The starting design is a 63-residue minibinder whose two helices lie along the helices of its target, a WXG100 family type VII secretion target protein from Streptomycetaceae. The structures and binding effects described here are plausible estimates from computation, and none has been measured.

Target sequence: MSDMGISVTYSGLTTAADGIGTSAQHIASHLEDVKQHVNRVVATWEGAAKEAYAPKQAEWNRHAAHLHETLLKVEKAVREAAEHYHHTDKRNADRWR

Starting binder sequence: DDEDEDELKEIYKLIRDLSEKAIKAAGDDEEEREVFRRRFEAIERDLSAILRILRIVERKKSD

Folding the sequences together gives this model.
């Protein structure tokens, strides 16, 4: 056994990348719902507590954006891995003229 | 790569910690706390699935 076959395939990795994209959208949607729910609650707060929350919301927004960007980066990396295996494997034998 | 997995976990923890602080400060409405809990459980399921894929891909590249 000089070569262990890769258990993931082009279609398996492509499907996984699509799933990451879908999951990233689900996460972004859930985080937006959390944000809106917190905003509705904070609207009922008074004075100093409400003022102290504003910078925390800004920090939260930055982290949510960063998470989304990183998830899209991960999706791209998995999709590129699929393309690499497709190009490198015997799929070159399917290139016709 | 390993850095992407650690980065995702760190970012998520920051988001969750900030959200939990806001929810706790919001008061004692059990229904509202349950909504947040369900939202974060859904996010954690999606993130866990993504991290499993990332680990598989990173392992294969290491071979």
């Amino acid at each position: 056994m000089s070569d262990m076959g890769i258990s993931v395939t082009y279609s398996g990795l492509t499907t996984a990348a699509d799933g990451i994209g879908t999951s990233a959208q689900h996460i972004a949607s859930h985080l937006e719902d959390v944000k809106q729910h917190v905003n509705r609650v904070v609207a009922t707060w008074e004075g100093a507590a409400k003022e102290a929350y504003a910078p925390k919301q800004a920090e939260w927004n930055r982290h949510a954006a960063h998470l989304h960007e990183t998830l899209l980066k991960v999706e791209k990396a998995v999709r590129e891995a699929a393309e690499h295996y497709h190009h490198t494997d015997k799929r070159n034998a399917d290139r016709w003229r | 790569d390993d850095e992407d997995e650690d980065e995702l976990k760190e970012i998520y923890k920051l988001i969750r910690d900030l959200s939990e602080k806001a929810i706790k400060a919001a008061g004692d409405d059990e229904e509202e706390r349950e909504v947040f809990r369900r939202r974060f459980e859904a996010i954690e399921r999606d993130l866990s699935a993504i991290l499993r894929i990332l680990r598989i891909v990173e392992r294969k590249k290491s071979d």

The binder's first helix lays L8, I11, L14, I15 and L18 against the target stretch from E59 to L71. Alongside them, binder D4 forms a salt bridge with target K73, while E7 and S19 hydrogen-bond to target H66 and W60, respectively. The second helix follows the target from H37 back to A16, setting binder F36, F40, I43 and I50 against a mix of aliphatic and polar side chains. This is the first working design, and each variant is made from the working design of the moment.

The predicted binding outcome for I15T+A25V, compared with the starting design, is a loss. Binder I15 nestles among target L31, W60, H63, A64 and L67, whereas the smaller, polar threonine only grazes L67. Valine at position 25 reaches beyond target W45 to V38, V41 and Y53, but that apparently cannot offset the poorer fit along the first helix. Neither mutation is kept.

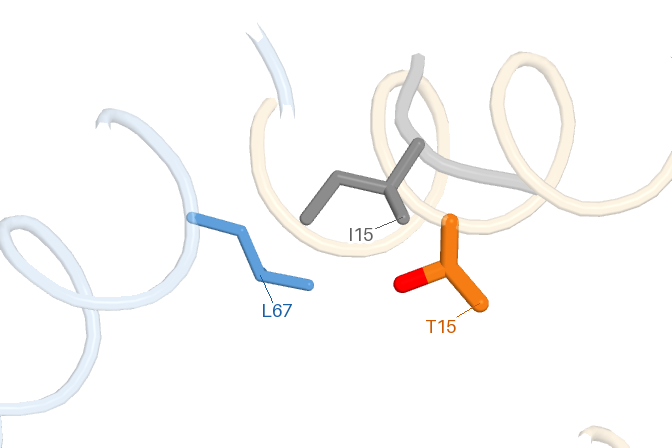
I15T near target L67, with the old binder laid onto the new pose, the old side chain gray, the new one orange and target residues blue. The close-ups each come from a single predicted structure, whose polar contacts are dashed; only those that persist from model to model count as bonds in the text.

Against the working design, R39L+D46Q is predicted to make a better binder. Leucine gives up the arginine's salt bridge to target D33 but still rests against D33 and V34. Glutamine keeps the aspartate's contacts with target S23 and I27 and adds hydrogen bonds to S23 and H26. Its longer, neutral side chain may suit this polar patch, although either mutation could supply the gain. Both enter the working design.

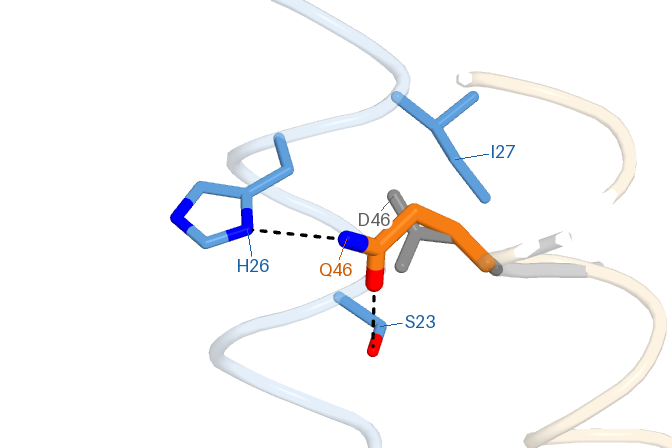
D46Q with target S23, H26 and I27.

Judged against the working design, the modelled hold of A42K+A49K on the target is firmer. Binder K42 lies against target H30, as the alanine does, and K49 only brushes target S23. The contacts do not explain the improvement, though added positive charge could ease repulsion within this acid-rich binder. Both lysines are carried forward.

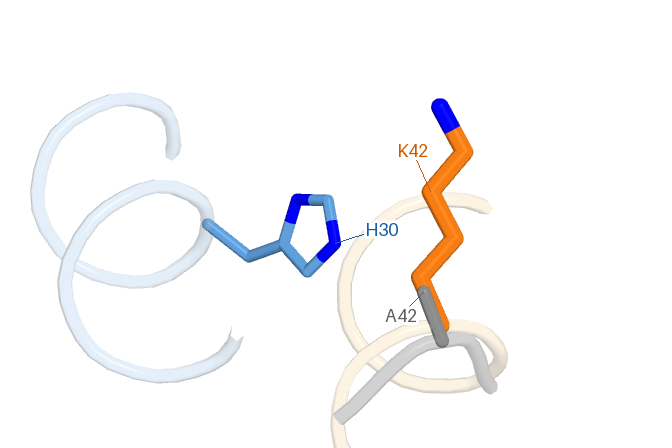
A42K beside target H30.

As a result of A26G+I43V, predicted affinity toward the target is lost. Glycine retains little of the alanine's contact with target V41 and W45, and valine reaches target H30 and L31 but no longer I27. Binder F36 also comes away from target V34, H37 and V38. Smaller side chains, perhaps with a helix made more flexible by glycine, seem to loosen the fit. The working design stands.

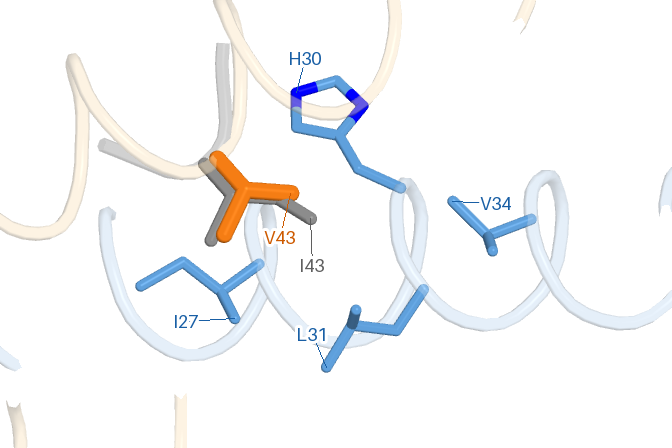
I43V among target I27, H30, L31 and V34.

With I11W+L47A, the modelled complex seems far more loosely bound. Binder I11 fits against target H63, H66 and L67, while tryptophan keeps only L67. Alanine at position 47 loses the leucine's faint contact with target L71, and binder E7 loses its hydrogen bond to target H66. The indole may be too bulky here, and trimming L47 may weaken the binder's own core. The pair is dropped.

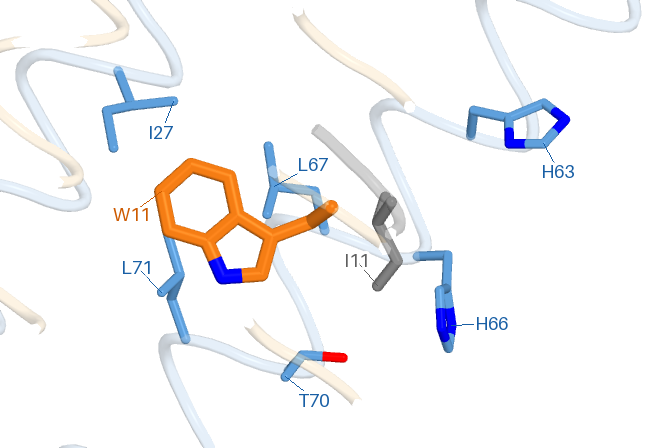
I11W with target H63, H66, L67 and their neighbors.

When L8I+F36L is introduced, the complex is predicted to be tighter. Isoleucine adds target L67 to the leucine's contacts with T70 and L71. Binder L36 stays on target V34 and H37 while giving up V38, and nearby E32 gains a backbone hydrogen bond to target H37. Removing the ring may let this end of the helix settle, but the two effects cannot be separated. This variant becomes the working design.

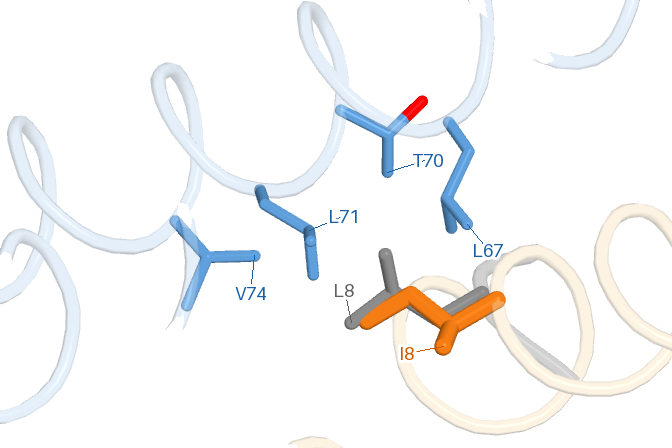
L8I with target L67, T70, L71 and V74.

For L18F+D29Q, the computed binding outcome against the working design is a wash. Phenylalanine keeps the leucine's contact with target W60 and exchanges E59 for Y53 and K56, which looks like an even trade. Position 29, in the binder's loop, has no lasting partner on the target before or after. Neither mutation is adopted.

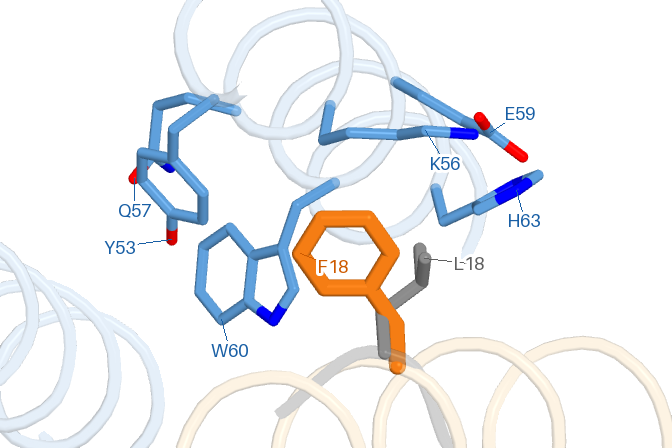
L18F with target Y53, K56, E59, W60 and nearby residues.

E7L+I15V is predicted to leave the binder much poorer than the working design. Leucine cannot make the glutamate's hydrogen bond to target H66, and valine retains target L67 while losing W60, H63 and A64. The binder shifts, and its D4 parts from target K73. Losing a polar anchor along with buried surface probably unseats the first helix, and the variant is set aside.

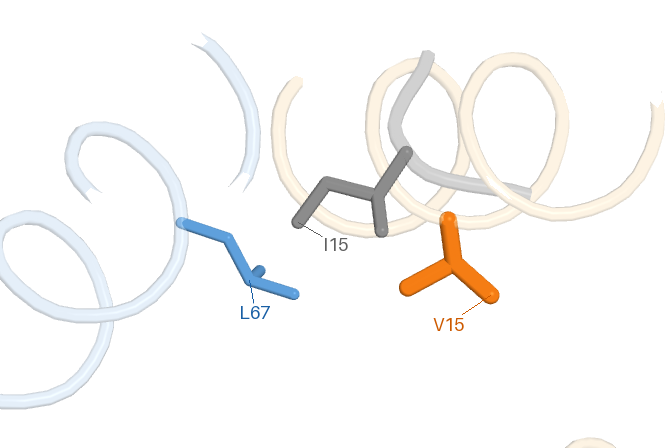
I15V near target L67, with the old binder laid onto the new pose.

The expected hold of R16K+I50V on the target is neither firmer nor looser than that of the working design, which stays as it is. Binder position 16 remains outside the interface. Valine at position 50 loses target S23 but keeps I20 and L71, suggesting that the hydrophobic partners matter most here.

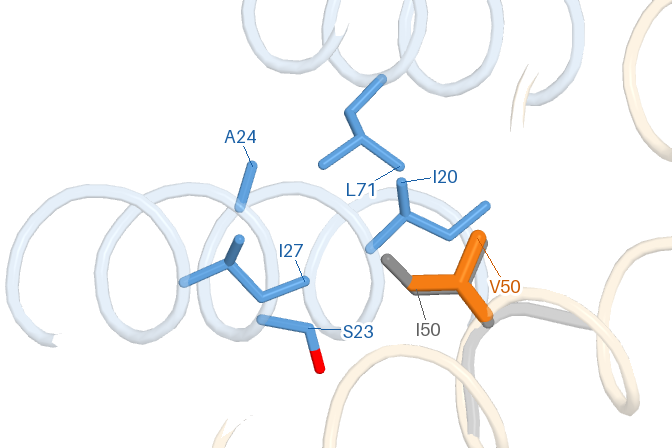
I50V among target I20, S23, A24, I27 and L71.

L14F+E32M costs a great deal of predicted affinity and is discarded. Phenylalanine meets target H63 just as leucine does. Methionine still touches target H37 and V41 but lacks the glutamate's side-chain and backbone hydrogen bonds to H37. The binder moves, and its L36 also leaves that histidine. The lost hydrogen bonds are a plausible cause, though the larger residue at position 14 may contribute.

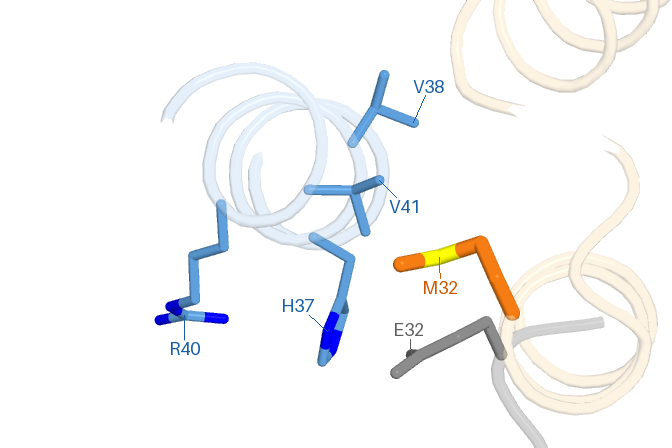
E32M with target H37, V38, R40 and V41.

With L39A+I53F, the computed complex seems much more loosely bound. In the working design, L39 covers target D33 and V34, and I53 sits against target A16 and I20. The variant cannot be placed reliably on the target, so its contacts are unknown. Alanine may cover too little, or phenylalanine may crowd the target helix, but both ideas are conjecture. Neither mutation is retained.

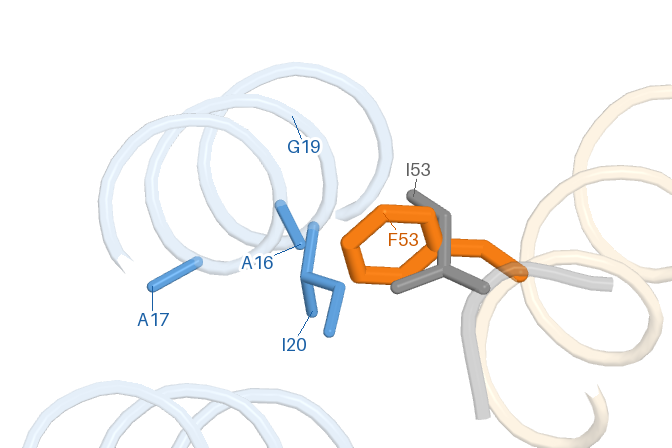
I53F near target A16, A17, G19 and I20, with the variant laid onto the earlier design's pose.

When L14P+K61L is introduced, the predicted strength of the complex is essentially no different. Proline keeps the contact with target H63, although binder D4 and E7 lose their polar links to target K73 and H66. Leucine at position 61 finds target L13, where lysine has no regular partner. That new contact might offset the strain proline usually brings to a helix. The working design is unchanged.

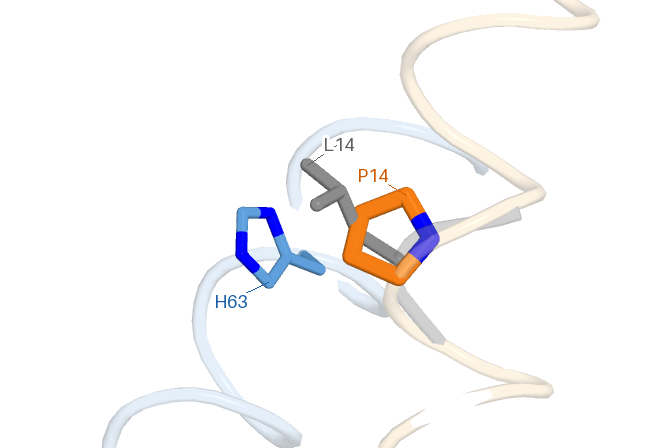
L14P beside target H63.

The predicted outcome for A22V+D29Q, with the working design as the point of comparison, is a draw. Valine keeps the alanine's contact with target Y53 and adds V38, while the binder's loop residue 29 again stays clear of the target. There seems to be room at position 22 but little reward for filling it, and the pair is not kept.

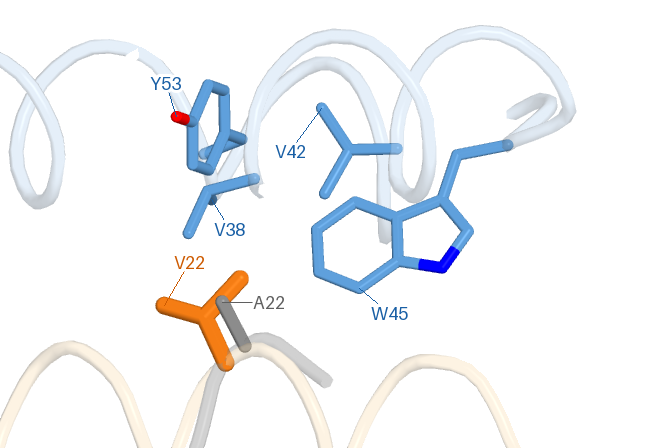
A22V with target V38, V42, W45 and Y53.

Against the working design, E32D+L39I is expected to leave binding about the same. The shorter aspartate loses target V41 and the backbone hydrogen bond to H37, yet its side chain still bonds to that histidine, which may be enough. Isoleucine stays on target D33 and V34 and also reaches H30. Neither mutation goes forward.

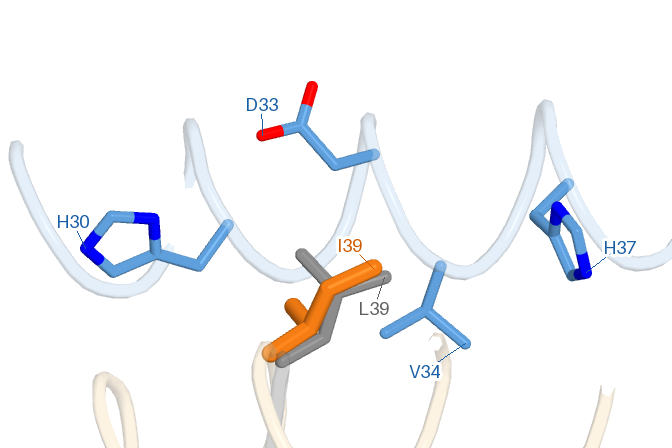
L39I with target H30, D33, V34 and H37.

The modelled grip of I23V+K60V is about as firm as the working design's. Binder V23 only skims target V41, but binder A26 picks up that contact and may compensate. At position 60, valine loses the lysine's marginal contact with target V8. The working design remains in place.

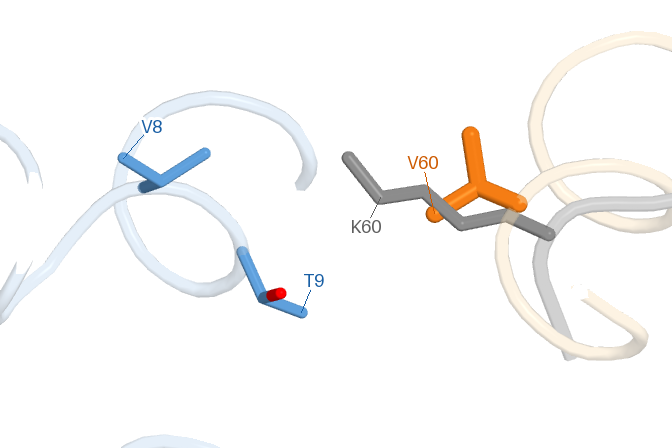
K60V near target V8 and T9.

As a result of V35I+L39M, predicted affinity is neither gained nor lost. Isoleucine lies against target H37 as valine does, and methionine extends the leucine's coverage of target D33 and V34 to H37. Both preserve the hydrophobic character of their sites, which probably explains the tolerance. The variant is not taken up.

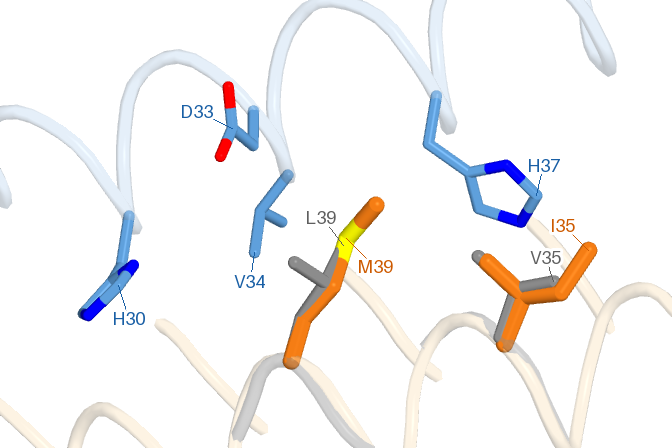
L39M and V35I with target H30, D33, V34 and H37.

With L14G+I15Y, the predicted complex is bound far more loosely. Glycine loses target H63, and tyrosine keeps none of the isoleucine's contacts with target W60, H63, A64 and L67. The polar links of binder D4 and E7 also disappear. The ring may be too large for this recess, and a neighboring glycine could destabilize the helix. Both mutations are rejected.

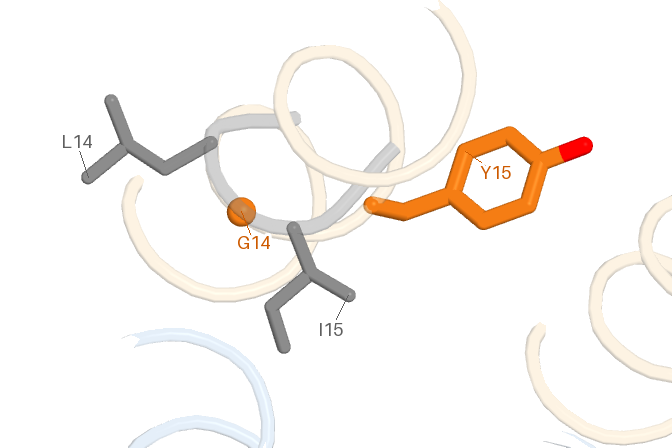
I15Y and L14G, with the old binder laid onto the new pose and no target residue close enough to be drawn.

When E32Y+L36Y is introduced, the complex is predicted to be much weaker. Binder Y32 touches target H37 and V41 without the glutamate's hydrogen bonds. Binder Y36 loses the leucine's contact with target V34 and scarcely meets H37. Neighboring aromatic rings may be more than this patch can accommodate, and the working design is retained.

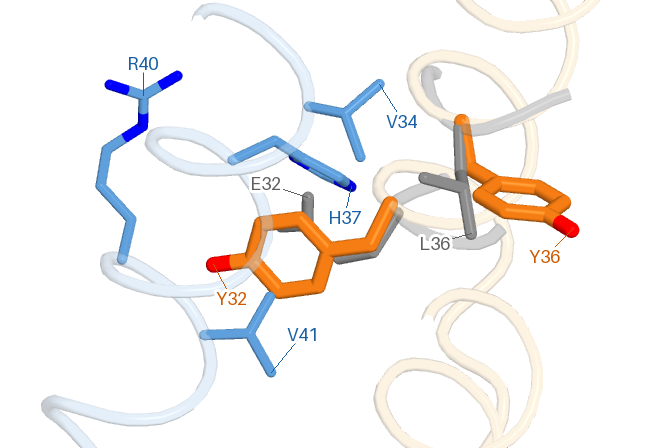
E32Y and L36Y with target V34, H37, R40 and V41.

The best design overall carries L8I+F36L+R39L+A42K+D46Q+A49K. It is predicted to bind far better than the starting design, and its interface is modelled with confidence.

Final binder sequence: DDEDEDEIKEIYKLIRDLSEKAIKAAGDDEEEREVLRRLFEKIERQLSKILRILRIVERKKSD

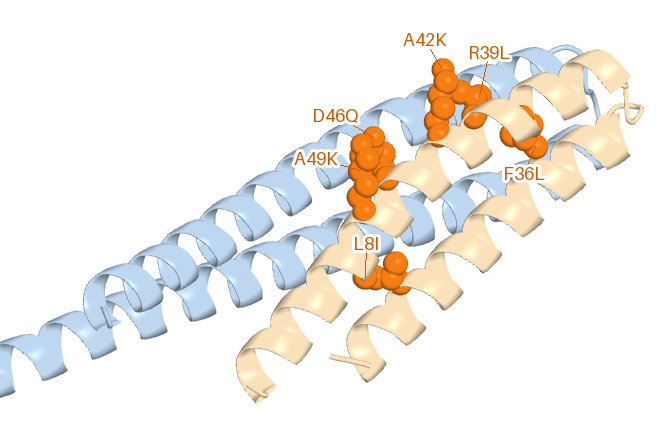
The whole final complex, with the target pale blue, the binder pale orange and the side chains that differ from the start as orange spheres.

For this target, the predictions favor two helices lined with medium-sized aliphatic side chains and edged with polar anchors. Because the mutations come in pairs, each preference is an inference. On the binder's first helix, isoleucines at 8, 11 and 15 suit the target surface from W60 to L71, supported by binder L18 and the polar links of D4, E7 and S19. Position 15 looks especially demanding, since variants carrying threonine, valine or tyrosine there all fare worse.

On the second helix, the predictions favor an acidic residue at 32 that can hydrogen-bond to target H37, leucine at 36, and leucine, isoleucine or methionine at 39 over target V34. They also favor isoleucine at 43, glutamine at 46 facing target S23 and H26, lysines at 42 and 49, and aliphatic residues at 50 and 53. Binder positions 16, 18, 22, 23, 29, 35 and 60 appear tolerant of the changes tried. The changes to avoid are those that accompany predicted losses: aromatic rings at binder positions 11, 14, 15, 32, 36 and 53, glycine in the first helix, trimmed side chains at 15, 39, 43 and 47, and nonpolar replacements for the glutamates that bond to the target's histidines.